The target is a response regulatory domain-containing protein from Bacillaceae.

Target sequence: MINVLIVEDDAMVSHINAIYLNQIEGFHLEGQVASVAEARDVIKQQPIDLILLDIYMPQQTGLELLSYIRKYEKGIDVIIISAASDTDSIQYALQNGVSDYIIKPFQFERFQHALLSYQEKQRIVKEKKQLNQSELDQLLGGDLPEKEDDQPMLPKGITQQTLTQISECVQAFGDKGFSTEQLANEVGMSRISIRKYLSFLEQQQVITSYIAYGNVGRPLTMYKCLPHRQAMIATYLE

Starting binder: MTEEEEIDRAVEQLVDFLGGSADPAKLRRLIKSISEAVPDYSLQEIVDHLMDLFESGQYDMIELLEKVKQ

In silico complex, binder last:
């Protein structure tokens, strides 16, 4: 159970955020306060694990509370929920190690994602005394679309052997964009045959597409590999 | 005017504001929940503030109403 403090000067917004928090299991609302001074008092008196913080408050910015926490209460994590979207505020928050930064307005799904991500990271850190590099990269890289029961199954008409050939060529382009024709030529396949593999790889977010415009001629669909996703190609080749 | 009649009027205002798409029973529960949590606010202040929040887009009203009372 994660003990949460909401710091929000608008009492109705605070209550609405509490309604959202109550939809998510594993969190307990310890309190709601409207000022930095009240937040500091609660932190001293009650076990707080996580603060949901609006940094845009009239008398004292929530950035002051963040500074206080980092100096005196290093065990408390912070998720910012604020209308402040200026780069200075965001940079300051990131430099002070916030767990997430949610810009208003937001959908419930973004709020839920922040809290579930936080909860998962806390579970991993508490259950393991050491992490290998892969586990650490997952922890720091955030969520990927990754249900275990979504283990890659090859669609009808796609073979592992051909996918291997295509994936090797795609990786060889690296950060460079490529066209269907360029890939087809490198693999030695027809453009029609290649397109189903490109569609599959794009669906799996291994590659992305964009439109390239030239000075003459019609727009050309280009693809590029998403470098942080290259390791995921291996799951389909096994 | 009774408290329930005041709440009924507040619900009616929000239904009119939302073009009739919101469930009045869920609106009533939201208004009562806020009134209990923020007793310093009058019902009209709650209505006005909710309208401001929804006009600014800070919350999706239908989404919020689905989260009330579960």
């Amino acid at each position: 159970m994660i003990n949460v403090l909401i710091v929000e000067d608008d009492a109705m917004v605070s209550h609405i955020n509490a309604i959202y928090l109550n939809q998510i299991e594993g969190f307990h609302l310890e309190g709601q306060v409207a000022s930095v001074a009240e937040a500091r008092d609660v932190i001293k008196q009650q076990p707080i694990d996580l603060i949901l913080l609006d940094i845009y408050m009239p008398q004292q910015t929530g950035l002051e509370l963040l500074s206080y926490i980092r100096k005196y209460e290093k065990g408390i994590d912070v998720i910012i929920i604020s209308a402040a979207s200026d780069t200075d505020s965001i940079q300051y928050a990131l430099q002070n190690g916030v767990s997430d930064y949610i810009i208003k307005p937001f959908q419930f799904e973004r709020f839920q994602h922040a809290l579930l991500s936080y909860q998962e990271k806390q579970r991993i850190v508490k259950e393991k005394k050491q992490l290998n590099q892969s586990e650490l990269d997952q922890l720091l890289g955030g969520d990927l679309p990754e249900k275990e029961d979504d283990q890659p199954m090859l669609p009808k008409g796609i073979t592992q052997q051909t996918l291997t050939q295509i994936s090797e060529c795609v990786q060889a382009f690296g950060d460079k964009g490529f066209s269907t024709e360029q890939l087809a030529n490198e693999v030695g396949m027809s453009r029609i045959s290649i397109r189903k593999y490109l569609s599959f790889l794009e669906q799996q977010q291994v590659i992305t597409s964009y439109i390239a415009y030239g000075n003459v001629g019609r727009p050309l669909t280009m693809y590029k590999c998403l470098p942080h996703r290259q390791a995921m190609i291996a799951t389909y080749l096994e | 005017m009774t408290e329930e009649e005041e709440i009924d009027r507040a619900v009616e205002q929000l239904v009119d504001f939302l073009g009739g798409s919101a469930d009045p029973a869920k609106l009533r529960r939201l208004i009562k929940s806020i009134s209990e949590a923020v007793p310093d606010y009058s019902l009209q202040e709650i209505v006005d503030h909710l309208m401001d929040l929804f006009e600014s887009g800070q919350y999706d009203m239908i989404e919020l109403l689905e989260k009330v009372k579960q």

All structures and binding effects described here are computed predictions rather than measurements.

## Variant 1

Problem: Could you check whether L50F, Q58N and D60T give the target a stronger partner than the starting binder?

Solution: No, a weaker one is predicted, so the starting binder remains the parent. Phe50, in binder helix 3, packs against target Met12 as leucine does. In the following loop, Asn58 loses a faint contact with target Val13, while Thr60 only grazes target Tyr20, Phe106 and Gln107. These small differences do not explain the decline.

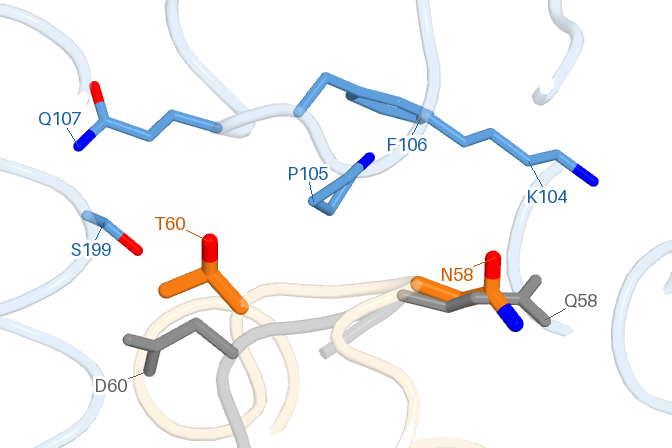
D60T and Q58N near target Lys104, Pro105, Phe106 and Gln107, with old side chains gray, new ones orange and target residues blue. Each close-up shows one of several predicted models, with close polar atoms joined by dashes; the text goes by what most predictions agree on, which may be fewer bonds.

## Variant 2

Problem: Judge the S33E, L64F variant: does predicted binding drop?

Solution: Yes, it drops sharply. In the parent, Ser33 of helix 2 hydrogen-bonds to target His15, and Leu64 of helix 4 packs against target Ile16 and Tyr20. The variant cannot be placed reliably on the target, so its contacts are unknown. Either larger side chain might disturb the fit.

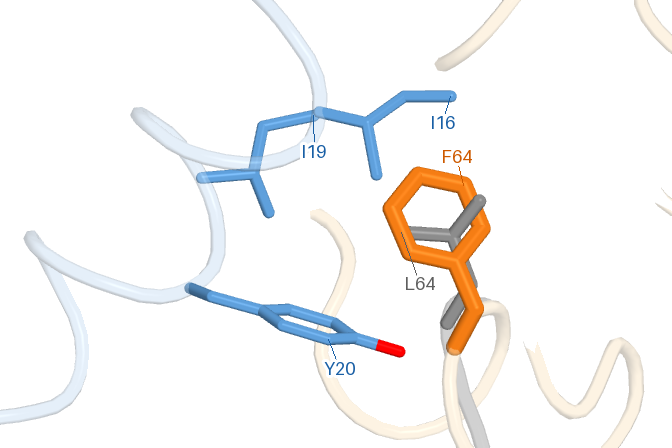
L64F laid onto the parent's pose, beside target Ile16, Ile19 and Tyr20.

## Variant 3

Problem: Describe the predicted binding consequence of G57L, Q58E and E63S.

Solution: Decline, and a large one. Glu63, in binder helix 4, hydrogen-bonds to target Tyr20 and the backbone of Phe108, and packs against Gln107 and Phe108. The shorter serine merely brushes Phe108. In the binder's loop, Glu58 stays peripheral and Leu57 reaches target Pro105, Arg195 and Ser199. Losing glutamate's reach may outweigh that new packing, though replacing a flexible glycine could also strain the loop.

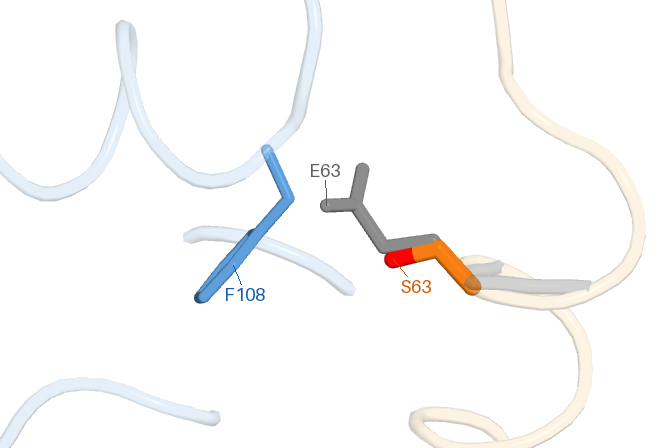
E63S beside target Phe108.

## Variant 4

Problem: Classify the L53I, L64F variant as affinity-enhancing, affinity-reducing or neutral in the model.

Solution: Affinity-reducing, as modelled. Ile53, in binder helix 3, adds target Ile16 to its contact with Val13, and Phe64 adds target Ile19 to Ile16 and Tyr20. However, binder Ser33 loses its backbone hydrogen bond to target His15. The new shapes may touch more residues while seating the binder less well.

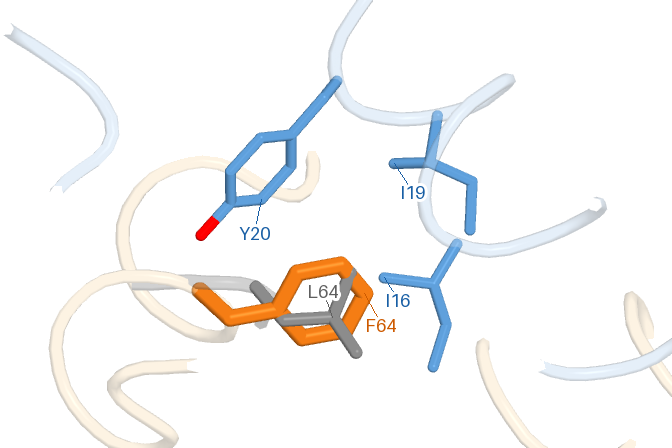
L64F among target Ile16, Ile19 and Tyr20.

## Variant 5

Problem: Should the I34F, E55A, I62L variant be expected to bind worse than the parent?

Solution: No, it is predicted to bind better, and it becomes the parent. Phe34, in helix 2, keeps isoleucine's contacts with target Met12 and His15 and extends to Ile16. Binder Tyr59 also gains packing against target Phe106. Neither position 55 nor 62 touches the target consistently, before or after. A broad ring covering more hydrophobic surface is a plausible cause, although the three substitutions are not separated.

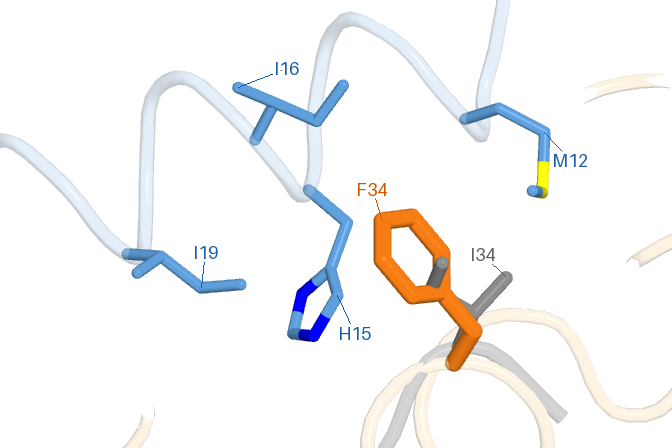
I34F beside target Met12, His15, Ile16 and Ile19.

## Variant 6

Problem: Would the H49N, K67L variant bind better or worse than the parent?

Solution: Better, by prediction, and both substitutions carry forward. Asn49, in helix 3, still packs against target Met12 but gives up histidine's hydrogen bond to Asp10. Leu67, in helix 4, keeps lysine's packing against target Tyr20, Gln23 and Phe108 and its backbone hydrogen bond to Gln23. The contacts show no gain, but leucine may suit these aromatic neighbors because it brings no charge to shield from water.

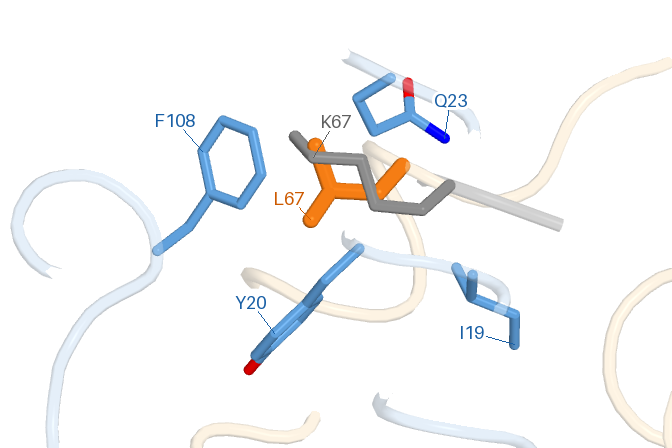
K67L beside target Ile19, Tyr20, Gln23 and Phe108.

## Variant 7

Problem: Do Y41L and Y59Q give the target a stronger partner than the parent?

Solution: No, the prediction is a weaker one. Both positions lie in binder loops. Leu41 preserves the contact with target Met12. Gln59 keeps target Ile16 and gains a hydrogen bond to Tyr20, but loses tyrosine's packing against Val13. A polar bond may be poor compensation for an aromatic ring on this hydrophobic patch, though Y41L could contribute too.

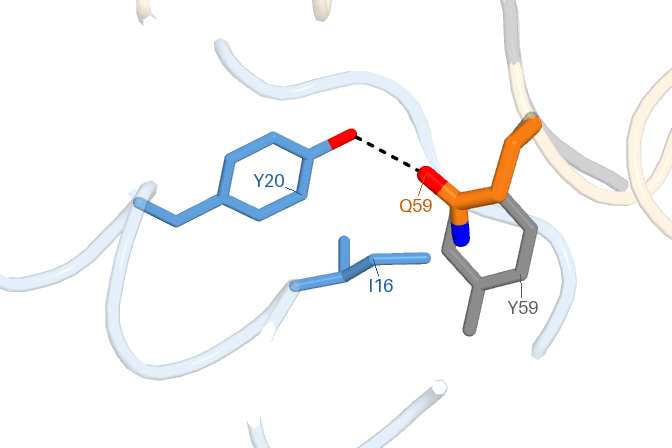
Y59Q beside target Ile16 and Tyr20.

## Variant 8

Problem: Judge the Y59G, L64R variant: does modelled binding drop?

Solution: Yes, steeply. The parent's Tyr59 covers target Val13 and Ile16, and its Leu64 covers Ile16 and Ile19. Neither replacement holds a lasting contact. The binder shifts, and its Glu63 and Leu67 both lose their interactions with target Tyr20. Removing one side chain and putting a charge on the other probably dismantles the hydrophobic center of the interface.

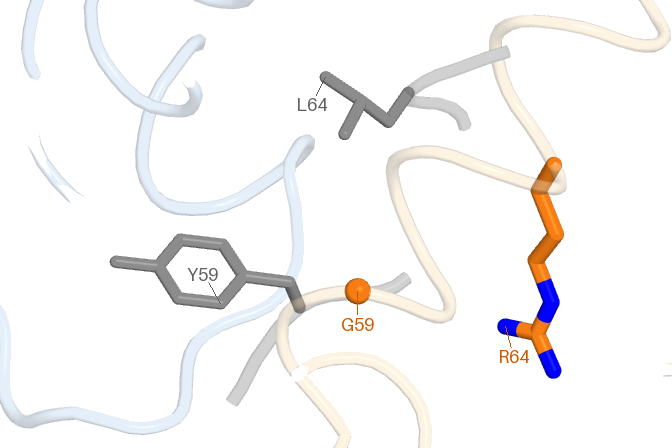
L64R and Y59G, with no target residue close enough to be drawn.

## Variant 9

Problem: What is the predicted binding consequence of L30I and L64A?

Solution: Decline. In binder helix 2, position 30 only grazes target Ile19 with either side chain. Ala64 loses leucine's packing against target Ile16 and Ile19 and just brushes Tyr20. A lone methyl group may offer this surface too little cover, although L30I could also affect the binder's own packing.

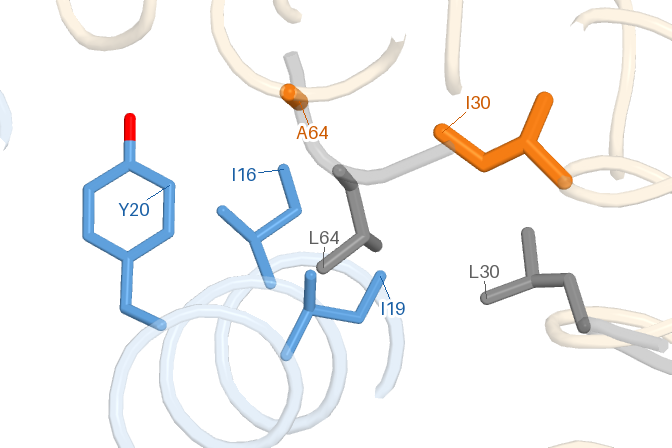
L64A and L30I near target Ile16, Ile19 and Tyr20.

## Variant 10

Problem: Is the F34M, I46V variant predicted to be affinity-enhancing, affinity-reducing or neutral?

Solution: Affinity-reducing in the prediction. Binder Met34 touches the same target residues as phenylalanine: Met12, His15 and Ile16. Position 46, in helix 3, remains at the fringe of target Met12. The contacts leave the loss unexplained, but a flexible methionine may fill the site less snugly than a rigid ring.

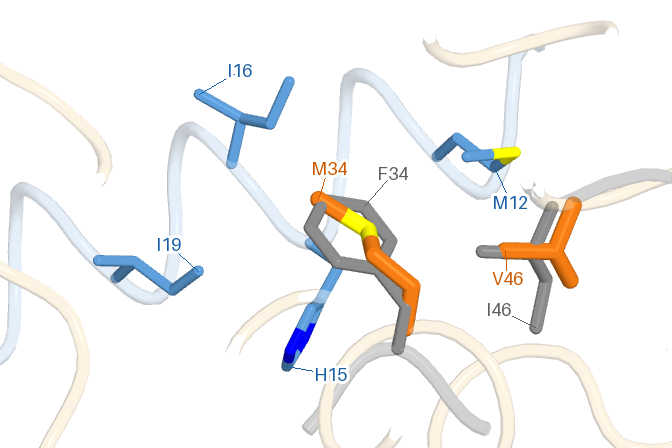
F34M and I46V near target Met12, His15, Ile16 and Ile19.

## Variant 11

Problem: May I ask whether the L50W, L67N variant should bind worse than the parent?

Solution: Yes, it is expected to bind worse. Binder Trp50 reaches only target Met12, despite its bulk. Asn67 retains target Gln23 and Phe108 but loses Tyr20. Nearby, binder Glu63 loses its hydrogen bond to target Tyr20, and binder Val68 leaves target Ile19. A short polar residue probably covers the aromatic patch poorly, though tryptophan may share the blame.

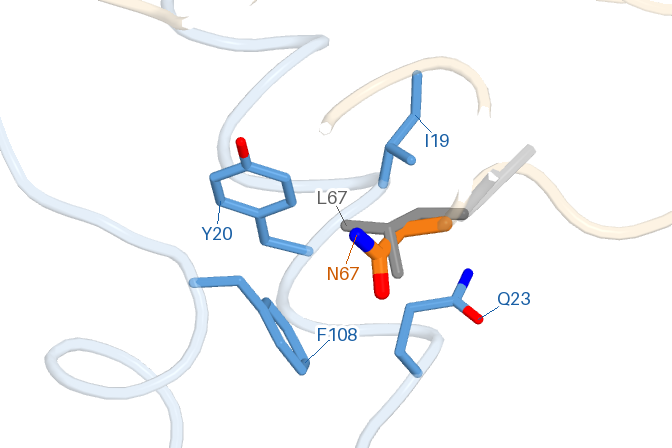
L67N beside target Ile19, Tyr20, Gln23 and Phe108.

## Variant 12

Problem: Would the F34L, L67K variant bind better or worse than the parent?

Solution: Much worse, according to the prediction. Binder Leu34 keeps target Met12 and His15 but falls short of Ile16, while Lys67 makes the same contacts as leucine. Binder Ser33 loses its backbone hydrogen bond to target His15, and binder Val68 loses target Ile19. The result fits a preference for a ring at 34 and an uncharged hydrophobe at 67, without showing which matters more.

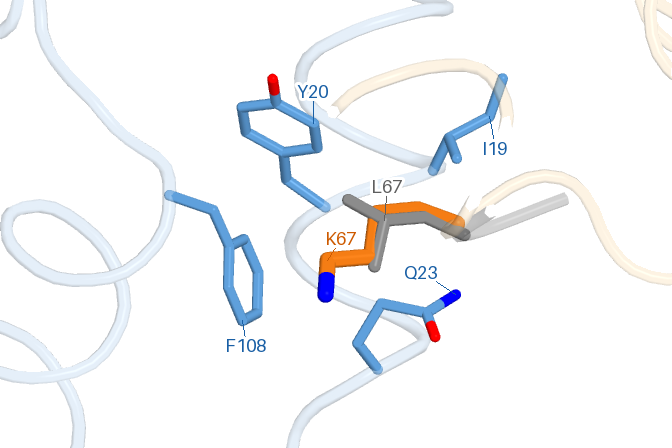
L67K beside target Ile19, Tyr20, Gln23 and Phe108.

## Variant 13

Problem: Could you check whether S21E and A37G give the target a stronger partner?

Solution: Yes, a stronger partner is predicted, and this variant becomes the parent. Loop position 21 has no persistent target contact as serine or glutamate. In helix 2, Gly37 only skims target His15, where alanine packs against it. Binder Leu53 gains target Met12 and Ile16, while binder Glu63 loses its hydrogen bond to target Tyr20 but also moves away from the like-charged Glu109. Removing a methyl group may let the helices settle differently, but the contacts give no clear cause.

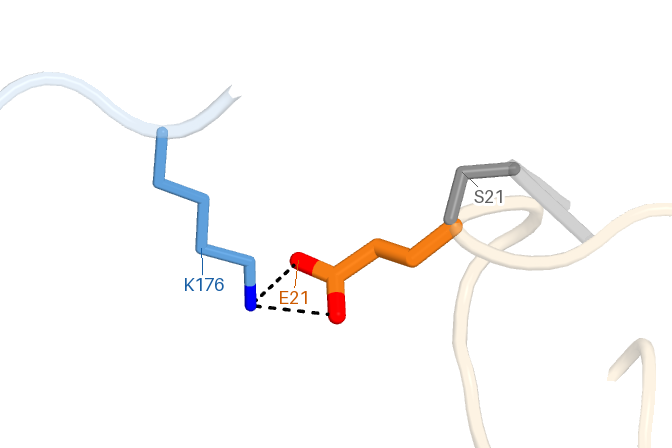
S21E with target Lys176.

## Variant 14

Problem: Judge the N49F, L50V variant: does predicted binding drop?

Solution: Yes, it drops a long way. Binder Phe49 spreads beyond target Met12 to Val13 and Ile16, whereas Val50 loses leucine's hold on Met12. The pose shifts, taking binder Phe34 off target Ile19 and binder Leu53 off target Met12, although binder Val38 and Ile46 now reach Met12. Adding bulk at one position and trimming its neighbor seems to reseat helix 3 unfavorably.

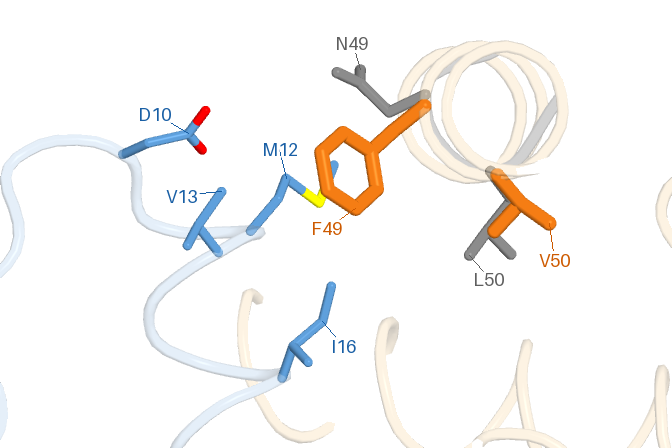
N49F and L50V near target Asp10, Met12, Val13 and Ile16.

## Variant 15

Problem: Describe the predicted binding consequence of D8E and L64V.

Solution: None, or close to it, so the parent stays. Position 8, in binder helix 1, makes no regular target contact. Val64 keeps target Tyr20 but loses Ile16 and Ile19. The pose shifts, and binder Glu63 regains its hydrogen bond to target Tyr20, perhaps offsetting the lost packing. Valine appears tolerable here, unlike alanine in an earlier parent.

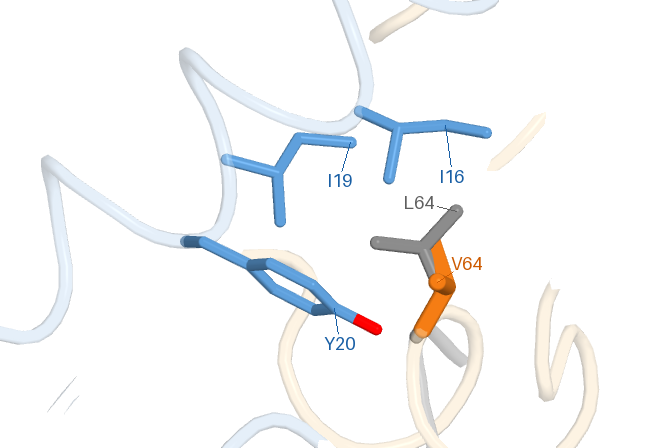
L64V beside target Ile16, Ile19 and Tyr20.

## Variant 16

Problem: Classify the modelled effect of Q58E and K69A as affinity-enhancing, affinity-reducing or neutral.

Solution: Roughly neutral in the model, and the parent is kept. Binder Glu58 grazes target Pro105 and Phe106 as glutamine does, and Ala69, near the binder's end, gives up a faint contact with target Gln23. Binder Tyr59 gains a hydrogen bond to target Lys104, while binder Leu67 loses its backbone bond to target Gln23. Both substituted positions are peripheral, which probably explains their tolerance.

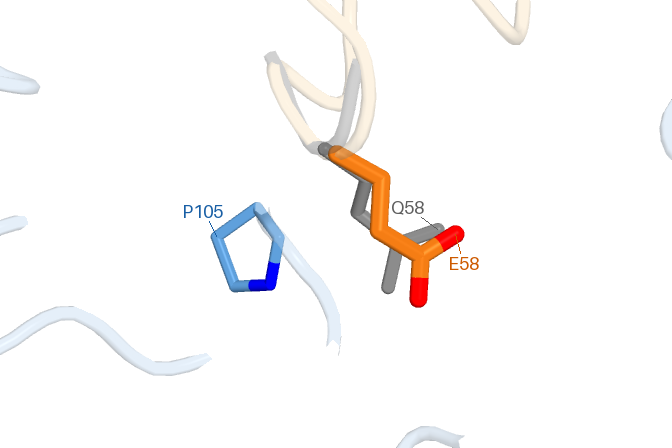
Q58E beside target Pro105.

## Variant 17

Problem: Should the M1P, F54Q, L64V variant be expected to bind worse than the parent?

Solution: No, predicted binding is about the same, and the parent stands. Binder positions 1 and 54 make no lasting target contact. Val64 again keeps only target Tyr20, and binder Leu53 loses target Met12 and Ile16. Binder Glu63 gains a hydrogen bond to target Tyr20 and packing against Gln107, which may balance those losses.

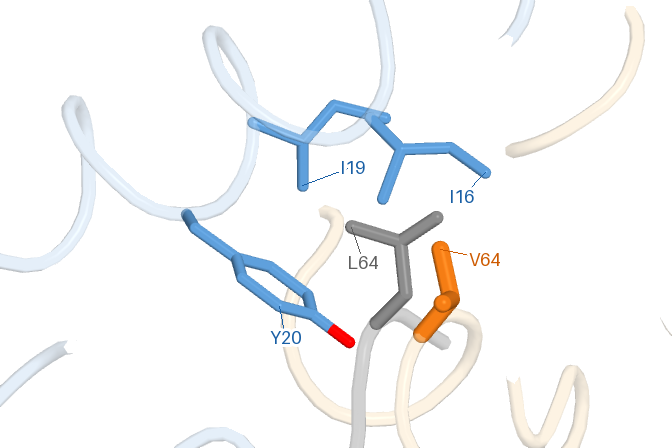
L64V near target Ile16, Ile19 and Tyr20.

## What the target favors

The best design is variant 13, carrying S21E, I34F, A37G, H49N, E55A, I62L and K67L. It is predicted to bind far better than the starting binder, with a confidently modelled interface.

Final binder: MTEEEEIDRAVEQLVDFLGGEADPAKLRRLIKSFSEGVPDYSLQEIVDNLMDLFASGQYDMLELLELVKQ

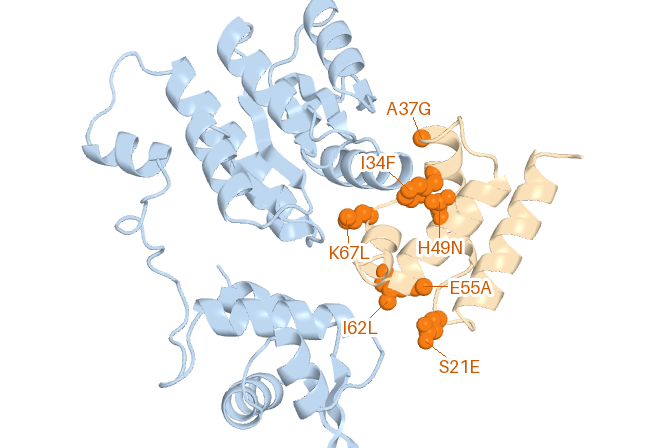
The final complex, with the target pale blue, the binder pale orange and side chains that differ from the start as orange spheres.

The predictions favor hydrophobic cover along the target helix bearing Met12, Val13, Ile16, Ile19 and Tyr20, extending to Phe106 and Phe108. Because substitutions are tested in groups, the preference at each position is an inference.

On the binder, the favored choices are an aromatic ring at 34, spanning target Met12 to Ile19, and tyrosine at 59, covering target Val13, Ile16 and Phe106. Leucine suits 50 and 53 around target Met12, and 67 against target Tyr20 and Phe108. Position 64 does best with a medium aliphatic residue, leucine or valine. Binder Ser33 and Glu63 supply hydrogen bonds to target His15 and the Phe108 backbone, and the best design has the compact Gly37 and Asn49 beside this core.

The predictions disfavor variants that shrink the rings at binder positions 34 and 59, put charged or polar residues at 64 or 67, cut 64 down to alanine, or replace Ser33 or Glu63. Variants with new aromatic bulk at 49, 50 or 64 also fare worse, even when they touch more of the target.